# Fitting a Nanobody to a Mostly Helical Surface: Worked Problems

The target is a DUF4145 domain-containing protein from Marinobacter flavimaris. The binder is a nanobody, a single antibody domain that reaches its target mainly through three loops, CDR1, CDR2 and CDR3. All structures and outcomes here are computed, not measured: each effect comes from comparing how a structure prediction model rates the interfaces.

Target sequence: MFMQNKDEPNRTLIRALLSGDELSMVVRSHIKVEEQVDHFLVLHVVSYKHLEKISLTFAEKCLLAVALGMDEDLIKPLSTLGNIRNKFAHKTDSELTKSDVNNFYKAFSATGKEVLQETIATNSDRPEQLARKYNDMSIREKFALMTIYLHSNIRGLVHDEVERMNALNNEGSL

Starting nanobody sequence: QVQLVESGGGLVQPGRSLRLSCAASGYNISKAYLAWYRQAPGKQRELVASILSDDIIDYADSVKGRFTISRDNGKNTVYLQMNSLKPEDTAVYYCNVNRYEYWGQGTQVTVSS

The predicted pose of the binder on its target:
């Protein structure tokens, strides 16, 4: 499993992503990441019901989220995730290639690449085995890790906004 | 047309529990920001608890450890389990969807000896 000072939700998501075939992994990854983008949007717009009527694409949602304060550095990896998902939407027998994963990695910021490179994958059964770093991970493991990084970053922003809203609504409880 | 119907309020003694329910119709809550607010007489409405679809949960400091928000997407319903109730929990409790978008009519909770 991945060891990155991550909490329990990340380990559960990684396990779920790696348990299925590649189509399932790619589709679930996109759904989970888009869910976080949708959470960000619902918290940052005044009238989410009117936004829903526009029926924005994933790419459009990501641009709107950045316009509303989401980290601009996430646009390229989000766009690459969307492109990979679109590949699988056209052909259900598509494969996740080394090129797909390398392109996804290249889309991350320098800080994002550093975090990915510092992540350790370990076998739970053999504690004496050497931990695997990013370059030694499988294509599926690399994809799952990059998905978790995107998901965790957006979820962190969503969590921060929920906390900010709670603090403002309960003003005077100092 | 969207409707939120709260139920489960009532009069209880301090230290007891109540479970509030908010059944939604006309809107799918599975991806929604869901919250419970309360308003005591003469006070401003305050946020009590909130939940997003995937375990982003937050509580007011005054209810942490005593109240639990949850959802059942199959029933399109959000819940507030209120344990160890205190007189200061007395208020009308309102269900809310998507911050300011949809509100229930409120259900009275009274905690009194």
């Amino acid at each position: 499993m991945f060891m990155q000072n991550k909490d329990e939700p990340n380990r559960t998501l990684i396990r779920a992503l790696l348990s299925g075939d590649e189509l399932s992994m790619v589709v679930r990854s996109h759904i989970k990441v888009e869910e976080q983008v949708d959470h960000f949007l619902v918290l940052h717009v005044v009238s989410y019901k009117h936004l829903e009527k526009i029926s924005l694409t994933f790419a459009e949602k990501c641009l709107l989220a950045v316009a509303l304060g989401m980290d601009e550095d996430l646009i390229k990896p989000l766009s690459t995730l969307g492109n990979i998902r679109n590949k699988f939407a056209h052909k259900t027998d598509s494969e996740l290639t080394k090129s797909d994963v390398n392109n996804f990695y290249k889309a991350f910021s320098a800080t994002g690449k550093e975090v990915l490179q510092e992540t350790i994958a370990t076998n739970s059964d053999r504690p004496e085995q050497l931990a695997r770093k990013y370059n030694d991970m499988s294509i599926r493991e690399k994809f799952a890790l990059m998905t978790i990084y995107l998901h965790s970053n957006i979820r962190g922003l969503v969590h921060d906004e929920v906390e900010r809203m709670n603090a403002l609504n309960n003003e005077g409880s100092l | 047309q969207v409707q939120l119907v709260e139920s489960g309020g009532g009069l209880v003694q301090p230290g007891r529990s109540l479970r509030l329910s908010c059944a939604a119709s006309g809107y799918n809550i599975s991806k929604a920001y869901l919250a419970w607010y309360r308003q005591a007489p003469g006070k401003q409405r305050e946020l009590v608890a909130s939940i997003l679809s995937d375990d982003i949960i937050d509580y007011a400091d005054s209810v942490k450890g005593r109240f639990t928000i949850s959802r059942d997407n199959g029933k399109n319903t959000v819940y507030l389990q209120m344990n160890s109730l205190k007189p200061e929990d007395t208020a009308v409790y309102y269900c809310n969807v998507n911050r300011y978008e949809y509100w229930g009519q409120g259900t009275q909770v009274t905690v009194s000896s």

Residues are numbered sequentially along each chain, not by an antibody scheme.

The site on the target is mostly helical. Val42, Leu43, Val158, Val162 and Met165 offer greasy surface; Asn166 and Asn169 offer polar groups; Lys32, Glu52 and Arg155 carry charge. The loop from Val45 to Ser47 lies alongside. In each problem the parent is the best design so far, beginning with the starting nanobody.

## 1. Arg99 and Glu101

Problem: In CDR3, the variant has threonine in place of Arg99 and valine in place of Glu101. Can CDR3 give up both charges?

Solution: The variant is predicted to bind far more weakly, and the parent stays. In the parent, Arg99 hydrogen-bonds to the backbone of target Leu43 and lies against Leu43 and Met165, while Glu101 hydrogen-bonds to Ser47 and to the backbone of Lys49. The model finds no reliable placement for the variant. A likely reason is that the shorter threonine cannot replace arginine's reach, though the valine may share the blame.

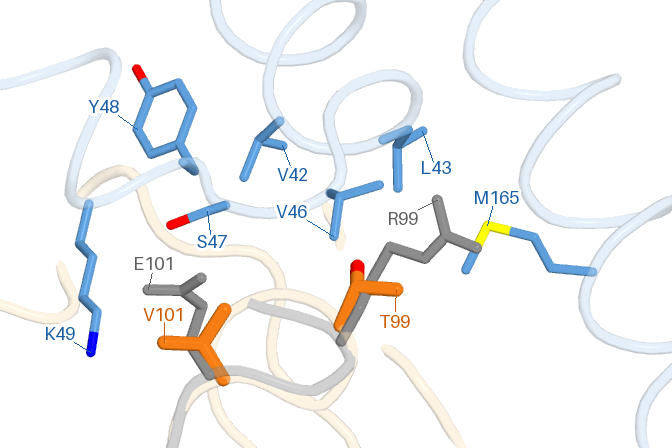
Threonine in place of Arg99 and valine in place of Glu101, laid onto the earlier pose near target Leu43, Ser47 and Lys49, with the old side chains gray, the new ones orange and the target's residues blue. Each close-up shows one of several predicted models, with close polar atoms joined by dashes; the text counts only contacts that most of the models share.

## 2. Lys31, Ser53 and Asp54

Problem: Serine in place of Lys31 changes CDR1; threonine in place of Ser53 and glutamate in place of Asp54 change CDR2. Are these modest substitutions tolerated?

Solution: Computed binding goes down sharply, so the parent is kept. Lys31 has no steady contact in the parent, but Ser53 hydrogen-bonds to target His39, and Asp54 hydrogen-bonds to Gln36 while sitting near the like-charged Glu35. The variant has no dependable pose, so its contacts cannot be compared. Perhaps the added bulk at 53 and 54 disturbs a close fit; the trial cannot say which substitution matters most.

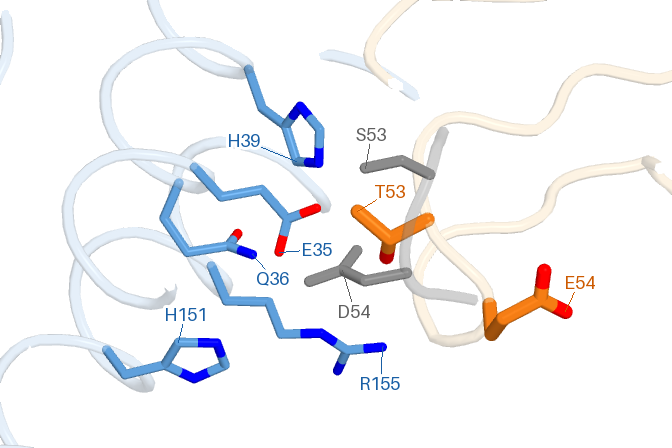
Threonine in place of Ser53 and glutamate in place of Asp54, laid onto the earlier pose near target Glu35, Gln36 and His39.

## 3. Tyr33, Asn98 and Arg99

Problem: Serine replaces Tyr33 in CDR1, while CDR3 takes arginine in place of Asn98 and threonine in place of Arg99. Does moving the arginine one position along preserve the interface?

Solution: This variant ranks far lower than the parent, which remains unchanged. Tyr33 rests on target Leu43 and Met165, Asn98 touches Val42, and Arg99 both hydrogen-bonds to Leu43's backbone and covers Leu43 and Met165. None of this can be traced in the variant, whose placement is unreliable. Serine and threonine probably offer too little surface for the greasy patch, but the three effects are not separated.

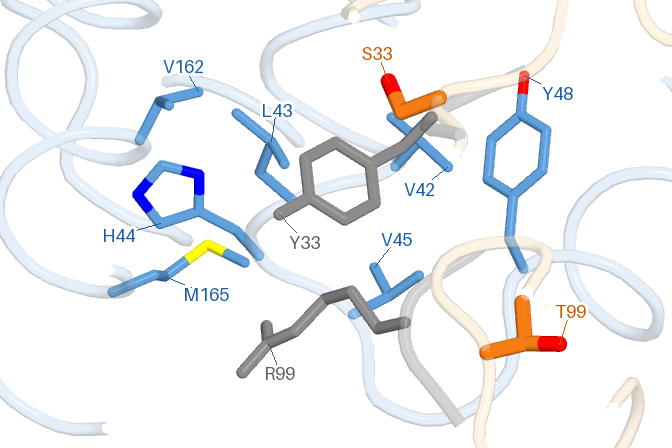
Serine in place of Tyr33 and threonine in place of Arg99, laid onto the earlier pose near target Leu43, Val162 and Met165.

## 4. Ile56 and Asp58

Problem: In CDR2, leucine stands in place of Ile56 and isoleucine in place of Asp58. Is a greasier CDR2 an improvement?

Solution: The pair is predicted to strengthen binding, and this variant becomes the parent. Ile56 touches target Arg155, Val158 and His159; Leu56 keeps Arg155 and His159. Asp58 contacts Val162 and hydrogen-bonds to Asn166, whereas Ile58 lies on His159 and Val162. The gain comes despite the loss of a backbone hydrogen bond from Tyr59 to Asn166. An uncharged, greasy side chain plausibly suits Val162 better than aspartate does, although the two substitutions are tested only together.

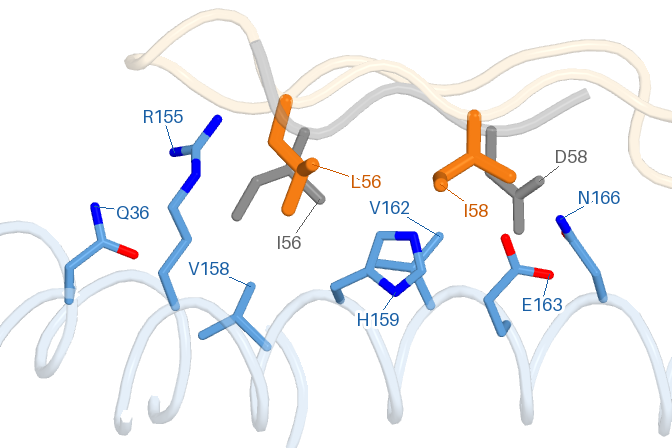
Leucine in place of Ile56 and isoleucine in place of Asp58, near target Arg155, His159, Val162 and Asn166.

## 5. Leu56 and Asn98

Problem: Isoleucine returns in place of Leu56 in CDR2, and serine goes in place of Asn98 in CDR3. Does the parent depend on either residue?

Solution: The combination is predicted to be severely harmful, and the parent stands. Ile56 contacts target Val158 instead of Arg155 and His159, and Ser98 loses Asn98's contact with Val42. Elsewhere, Tyr27 loses its hydrogen bond to Glu52, but Tyr33 and Arg45 gain hydrogen bonds. Serine's smaller size may explain the loss at 98; the mixed contacts do not account for so large a drop.

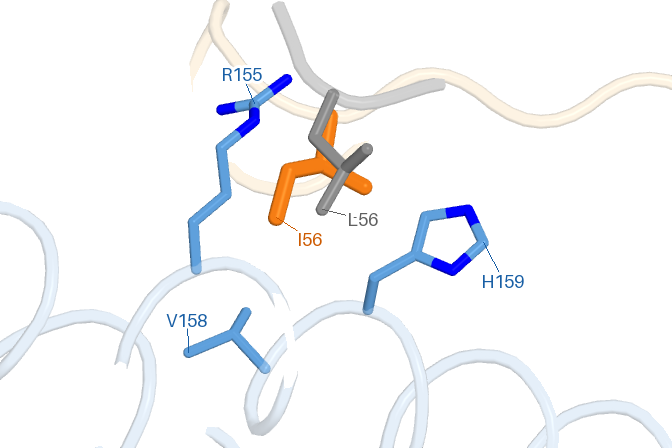
Isoleucine in place of Leu56, near target Arg155, Val158 and His159.

## 6. Tyr33, Asn98 and Tyr100

Problem: Leucine replaces Tyr33 in CDR1; in CDR3, histidine replaces Asn98 and proline replaces Tyr100. What happens when two aromatic rings leave and a different one arrives?

Solution: Computed binding goes up, and the variant is the new parent. The pose shifts. Leu33 keeps Tyr33's contacts with target Leu43 and Met165 and adds Val162. His98 exchanges Val42 for Met165, Asn166 and Asn169, hydrogen-bonding to both asparagines. Pro100 only grazes Val46. Lys31 now forms a salt bridge with Glu52, while Ser53 loses its hydrogen bonds to Glu35 and His39. Histidine, both polar and aromatic, seems suited to this mixed surface, but credit belongs to the trio.

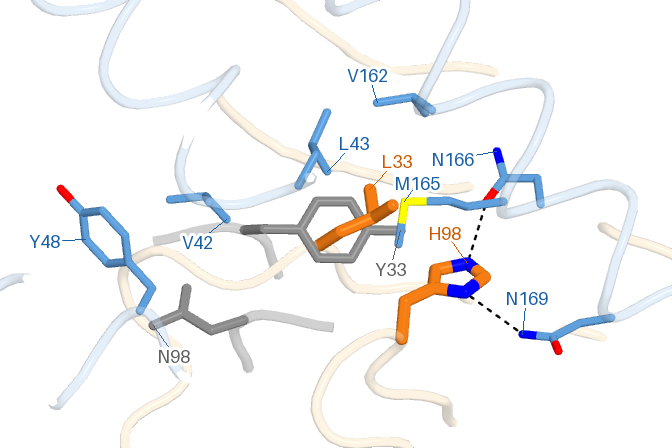
Leucine in place of Tyr33 and histidine in place of Asn98, near target Leu43, Val162, Met165, Asn166 and Asn169.

## 7. Leu52, Leu56 and Glu101

Problem: CDR2 receives phenylalanine in place of Leu52 and isoleucine in place of Leu56, and CDR3 receives isoleucine in place of Glu101. Does more greasy surface help again?

Solution: The variant ranks lower, so the parent carries on. Yet Phe52 adds target Val42, Val158 and Val162 to Leu52's contacts with His39 and Leu43, and Ile56 adds Arg155. Position 101 merely grazes Asn169 either way. The losses lie elsewhere: Leu33 leaves Leu43, and Asp55 drops its salt bridge with Lys32. The larger phenylalanine may gain its contacts at its neighbors' expense.

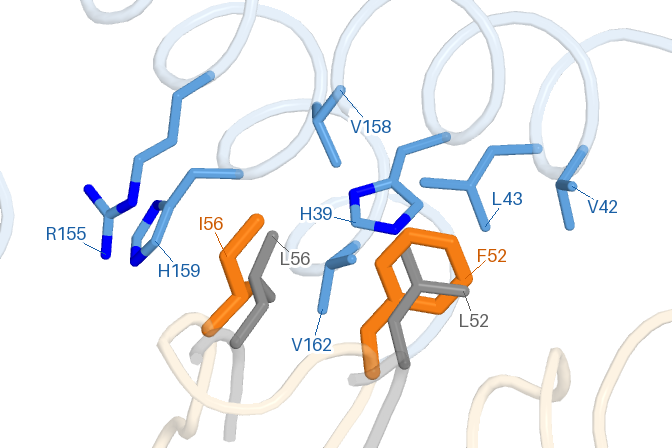
Phenylalanine in place of Leu52 and isoleucine in place of Leu56, near target His39, Leu43, Val158 and Val162.

## 8. Ser50 and Leu52

Problem: Threonine in place of Ser50 accompanies phenylalanine in place of Leu52, both in CDR2. Is there room for the extra bulk?

Solution: It is predicted to bind much more weakly, leaving the parent in place. Ser50 hydrogen-bonds to target Asn166, and Leu52 covers His39 and Leu43. With both residues enlarged, no trustworthy pose emerges. Crowding is a reasonable inference, and phenylalanine at 52 also accompanies a drop in the previous problem, but the threonine is not tested alone.

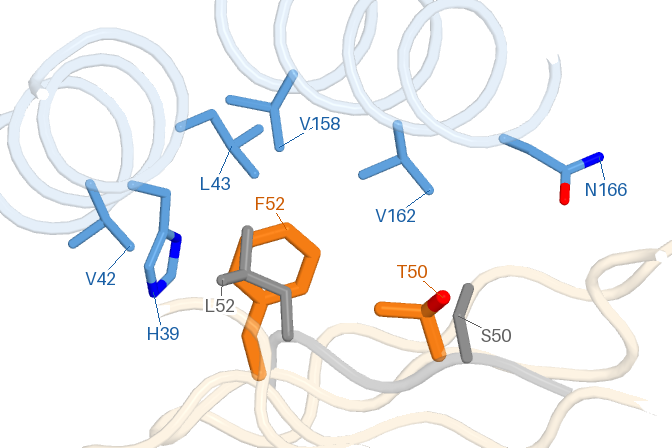
Threonine in place of Ser50 and phenylalanine in place of Leu52, near target His39, Leu43 and Asn166.

## 9. Asp55 and Glu101

Problem: Glycine replaces Asp55 in CDR2, and serine replaces Glu101 in CDR3. Does removing two negative charges matter?

Solution: The substitutions are predicted to weaken binding, and the parent holds. Asp55 forms a salt bridge with target Lys32, near the like-charged Glu35, and its backbone hydrogen-bonds to Arg155. Gly55 retains only that backbone bond. Residue 101 grazes Asn169 before and after. Losing the charge that pairs with Lys32 is the likeliest explanation, even though Arg99 gains a salt bridge with Glu161.

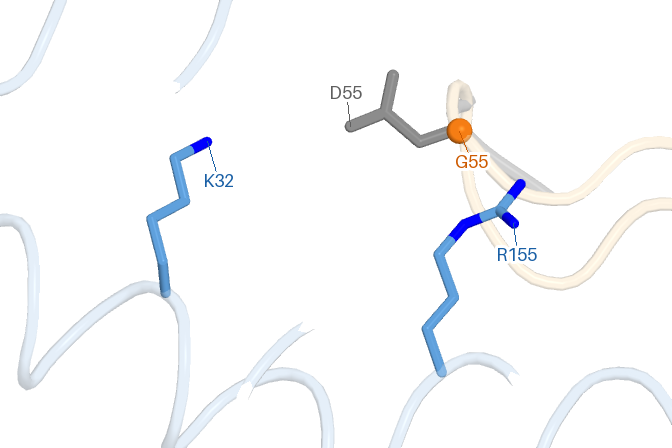
Glycine in place of Asp55, near target Lys32 and Arg155.

## 10. Ile58 and Arg99

Problem: CDR2 takes tyrosine in place of Ile58, and CDR3 takes lysine in place of Arg99. Can an aromatic ring and a like-charged residue stand in?

Solution: Computed binding goes down, and the parent is retained. Ile58 rests on target His159 and Val162, but Tyr58 only brushes Asn166. Lys99 preserves the hydrogen bond to Leu43's backbone while trading contact with Val46 for Val45 and Met165. The salt bridge from Asp55 to Lys32 also disappears. Tyrosine's larger, more polar side chain seems a poorer match for Val162; the lysine's share is unclear.

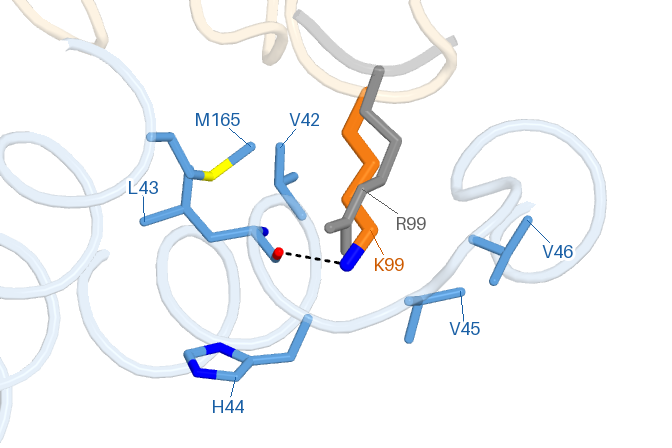
Lysine in place of Arg99, near target Leu43, Val45, Val46 and Met165.

## 11. Ser50 and Leu56

Problem: Glutamine is placed in place of Ser50 and serine in place of Leu56, both in CDR2. Does it matter where the polar and greasy groups sit?

Solution: The variant falls far below the parent, which is unchanged. Ser50 hydrogen-bonds to target Asn166, and Leu56 covers Val158, His159 and Val162. The variant yields no convincing pose. Small, polar serine probably cannot cover the valines as leucine does, while the longer glutamine may add to the harm.

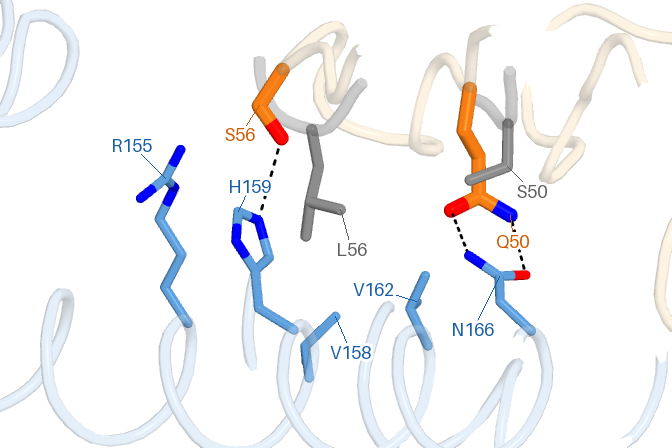
Glutamine in place of Ser50 and serine in place of Leu56, near target Val158, Val162 and Asn166.

## 12. Lys31 and Leu33

Problem: In CDR1, leucine goes in place of Lys31 and isoleucine in place of Leu33. Can the loop lose a charge and reshape a greasy side chain?

Solution: The change is predicted to be very harmful, so the parent persists. Lys31 lies against target Tyr48 and forms a salt bridge with Glu52; Leu33 covers Leu43, Val162 and Met165. The variant's placement is too uncertain to compare. Leucine cannot pair with Glu52's charge, which is the plainest reason available, though isoleucine's different shape could also contribute.

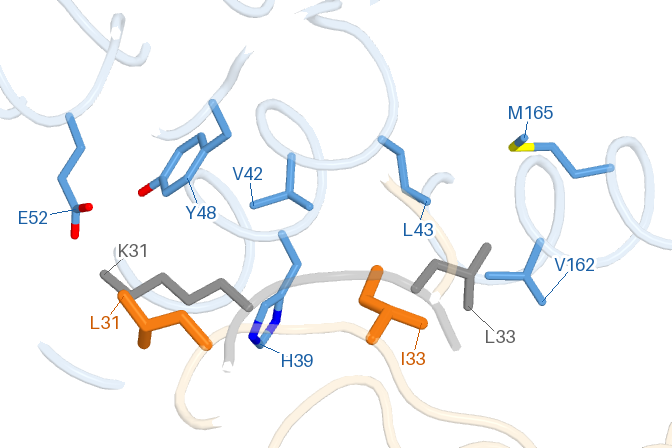
Leucine in place of Lys31 and isoleucine in place of Leu33, near target Tyr48, Glu52, Leu43 and Met165.

## 13. Asp55 and Arg99

Problem: Alanine replaces Asp55 in CDR2, and valine replaces Arg99 in CDR3. What if one charge goes from each loop?

Solution: Binding is predicted to weaken greatly, and the parent remains. Asp55 pairs with target Lys32; Arg99 hydrogen-bonds to Leu43's backbone and touches Val46, despite the like charge of nearby Arg164. No dependable pose survives. Neither alanine nor valine can form the polar contacts of the side chain it replaces, a probable cause that the pairing leaves undivided.

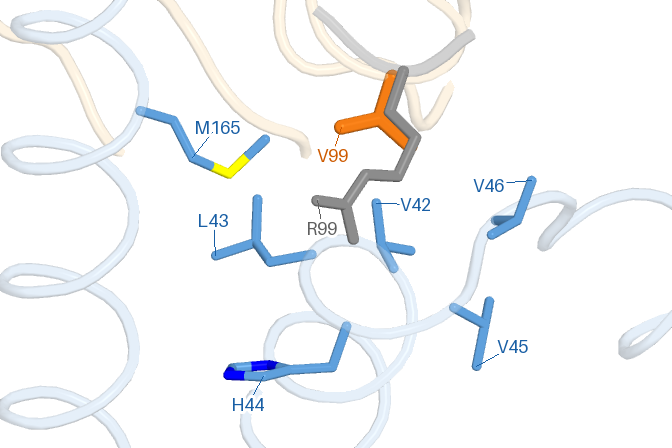
Valine in place of Arg99, laid onto the earlier pose near target Leu43, Val46 and Met165.

## 14. Leu33 and Leu56

Problem: Valine stands in place of Leu33 in CDR1 and phenylalanine in place of Leu56 in CDR2. If both positions stay greasy, does size matter?

Solution: It ranks far lower, and the parent is kept. Leu33 spans target Leu43, Val162 and Met165, while Leu56 spans Val158, His159 and Val162. The variant has no settled pose. Valine is smaller and phenylalanine bulkier, so a mismatch in size is a fair inference, without showing which position is more sensitive.

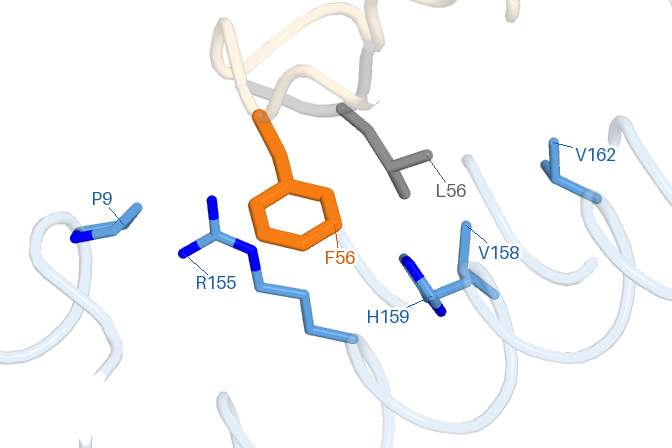
Phenylalanine in place of Leu56, near target Arg155, Val158, His159 and Val162.

## 15. Leu56 and Arg99

Problem: CDR2 has glutamate in place of Leu56, and CDR3 has threonine in place of Arg99. Can a new negative charge make up for a lost positive one?

Solution: The variant is predicted to bind far more weakly, and the parent endures. The pose shifts: Glu56 leaves target Val158, His159 and Val162 and merely grazes His39, while Thr99 has no steady contact. Lys31 also loses its salt bridge with Glu52. A charged side chain is presumably a poor partner for the valines at 158 and 162, but the loss of arginine is tested alongside it.

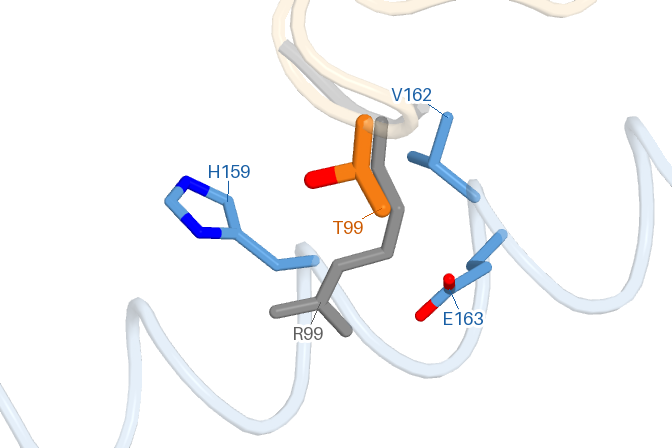
Threonine in place of Arg99, with the old binder laid onto the new pose near target His159, Val162 and Glu163.

## 16. Asn28 and Ala32

Problem: In CDR1, aspartate replaces Asn28 and leucine replaces Ala32. Can residues without steady target contacts still matter?

Solution: The variant is predicted to bind more tightly and becomes the parent. Position 28 touches nothing steadily before or after. Leu32 lightly meets target Val42 and Tyr48, where Ala32 has no steady contact, and Tyr27 now lies on Lys49. Leucine's larger greasy surface may help a little, but these small changes do not fully explain the gain.

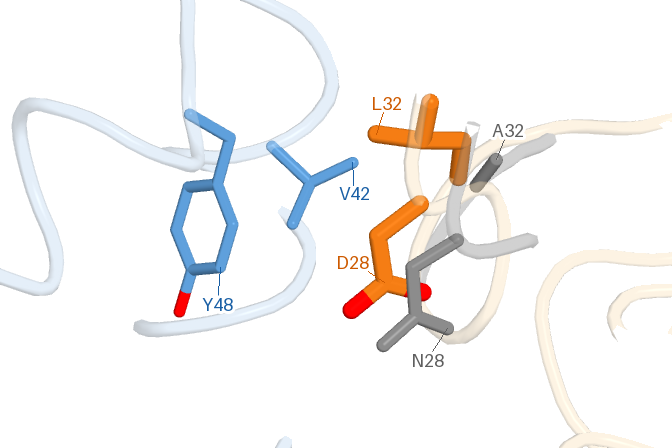
Aspartate in place of Asn28 and leucine in place of Ala32, near target Val42 and Tyr48.

## The final design

The variant from the last problem is the overall best, and its computed binding ranks far above the starting nanobody's. It combines Asp28, Leu32, Leu33, Leu56, Ile58, His98 and Pro100.

Final nanobody sequence: QVQLVESGGGLVQPGRSLRLSCAASGYDISKLLLAWYRQAPGKQRELVASILSDDLIIYADSVKGRFTISRDNGKNTVYLQMNSLKPEDTAVYYCNVHRPEYWGQGTQVTVSS

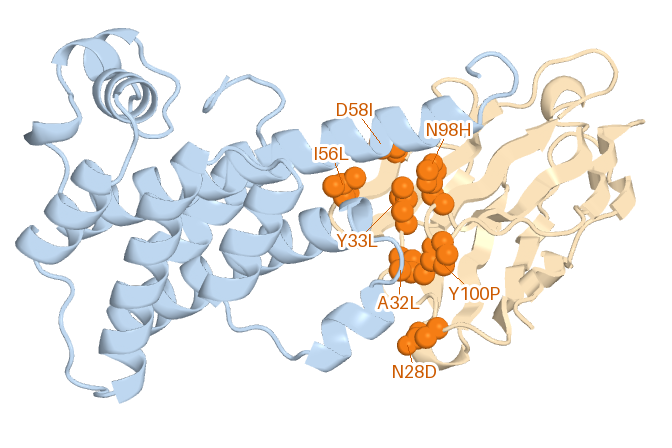
The whole final complex, with the target pale blue, the binder pale orange and the side chains that differ from the start shown as orange spheres.

## What this target wants from a binder

The predictions favor a greasy center with polar and charged contacts around it. Leu33 covers target Leu43, Val162 and Met165, and Leu56 and Ile58 cover the surface around His159 and Val162. At 33, serine, isoleucine and valine all appear in losing variants; at 56, so do serine, glutamate and phenylalanine. Isoleucine at 56 also loses twice, always with other substitutions. Leu52 seems best left alone, since both variants with phenylalanine there rank lower.

Around this center, the predictions favor a positive charge at 31 to meet Glu52 and arginine at 99 to reach Leu43's backbone. Threonine, valine and lysine at 99 all accompany losses, with lysine's the milder. Histidine at 98 contacts Met165 and Asn169, and small Ser50 hydrogen-bonds to Asn166. Aspartate at 55 also looks worth keeping, though in the final model only its backbone bond to Arg155 remains.

The predictions advise against shortening Arg99, placing a charge against the valines, or adding bulk at 50 and 52. Every variant here carries at least two substitutions, so these lessons describe combinations; testing each change alone would show which ones truly matter.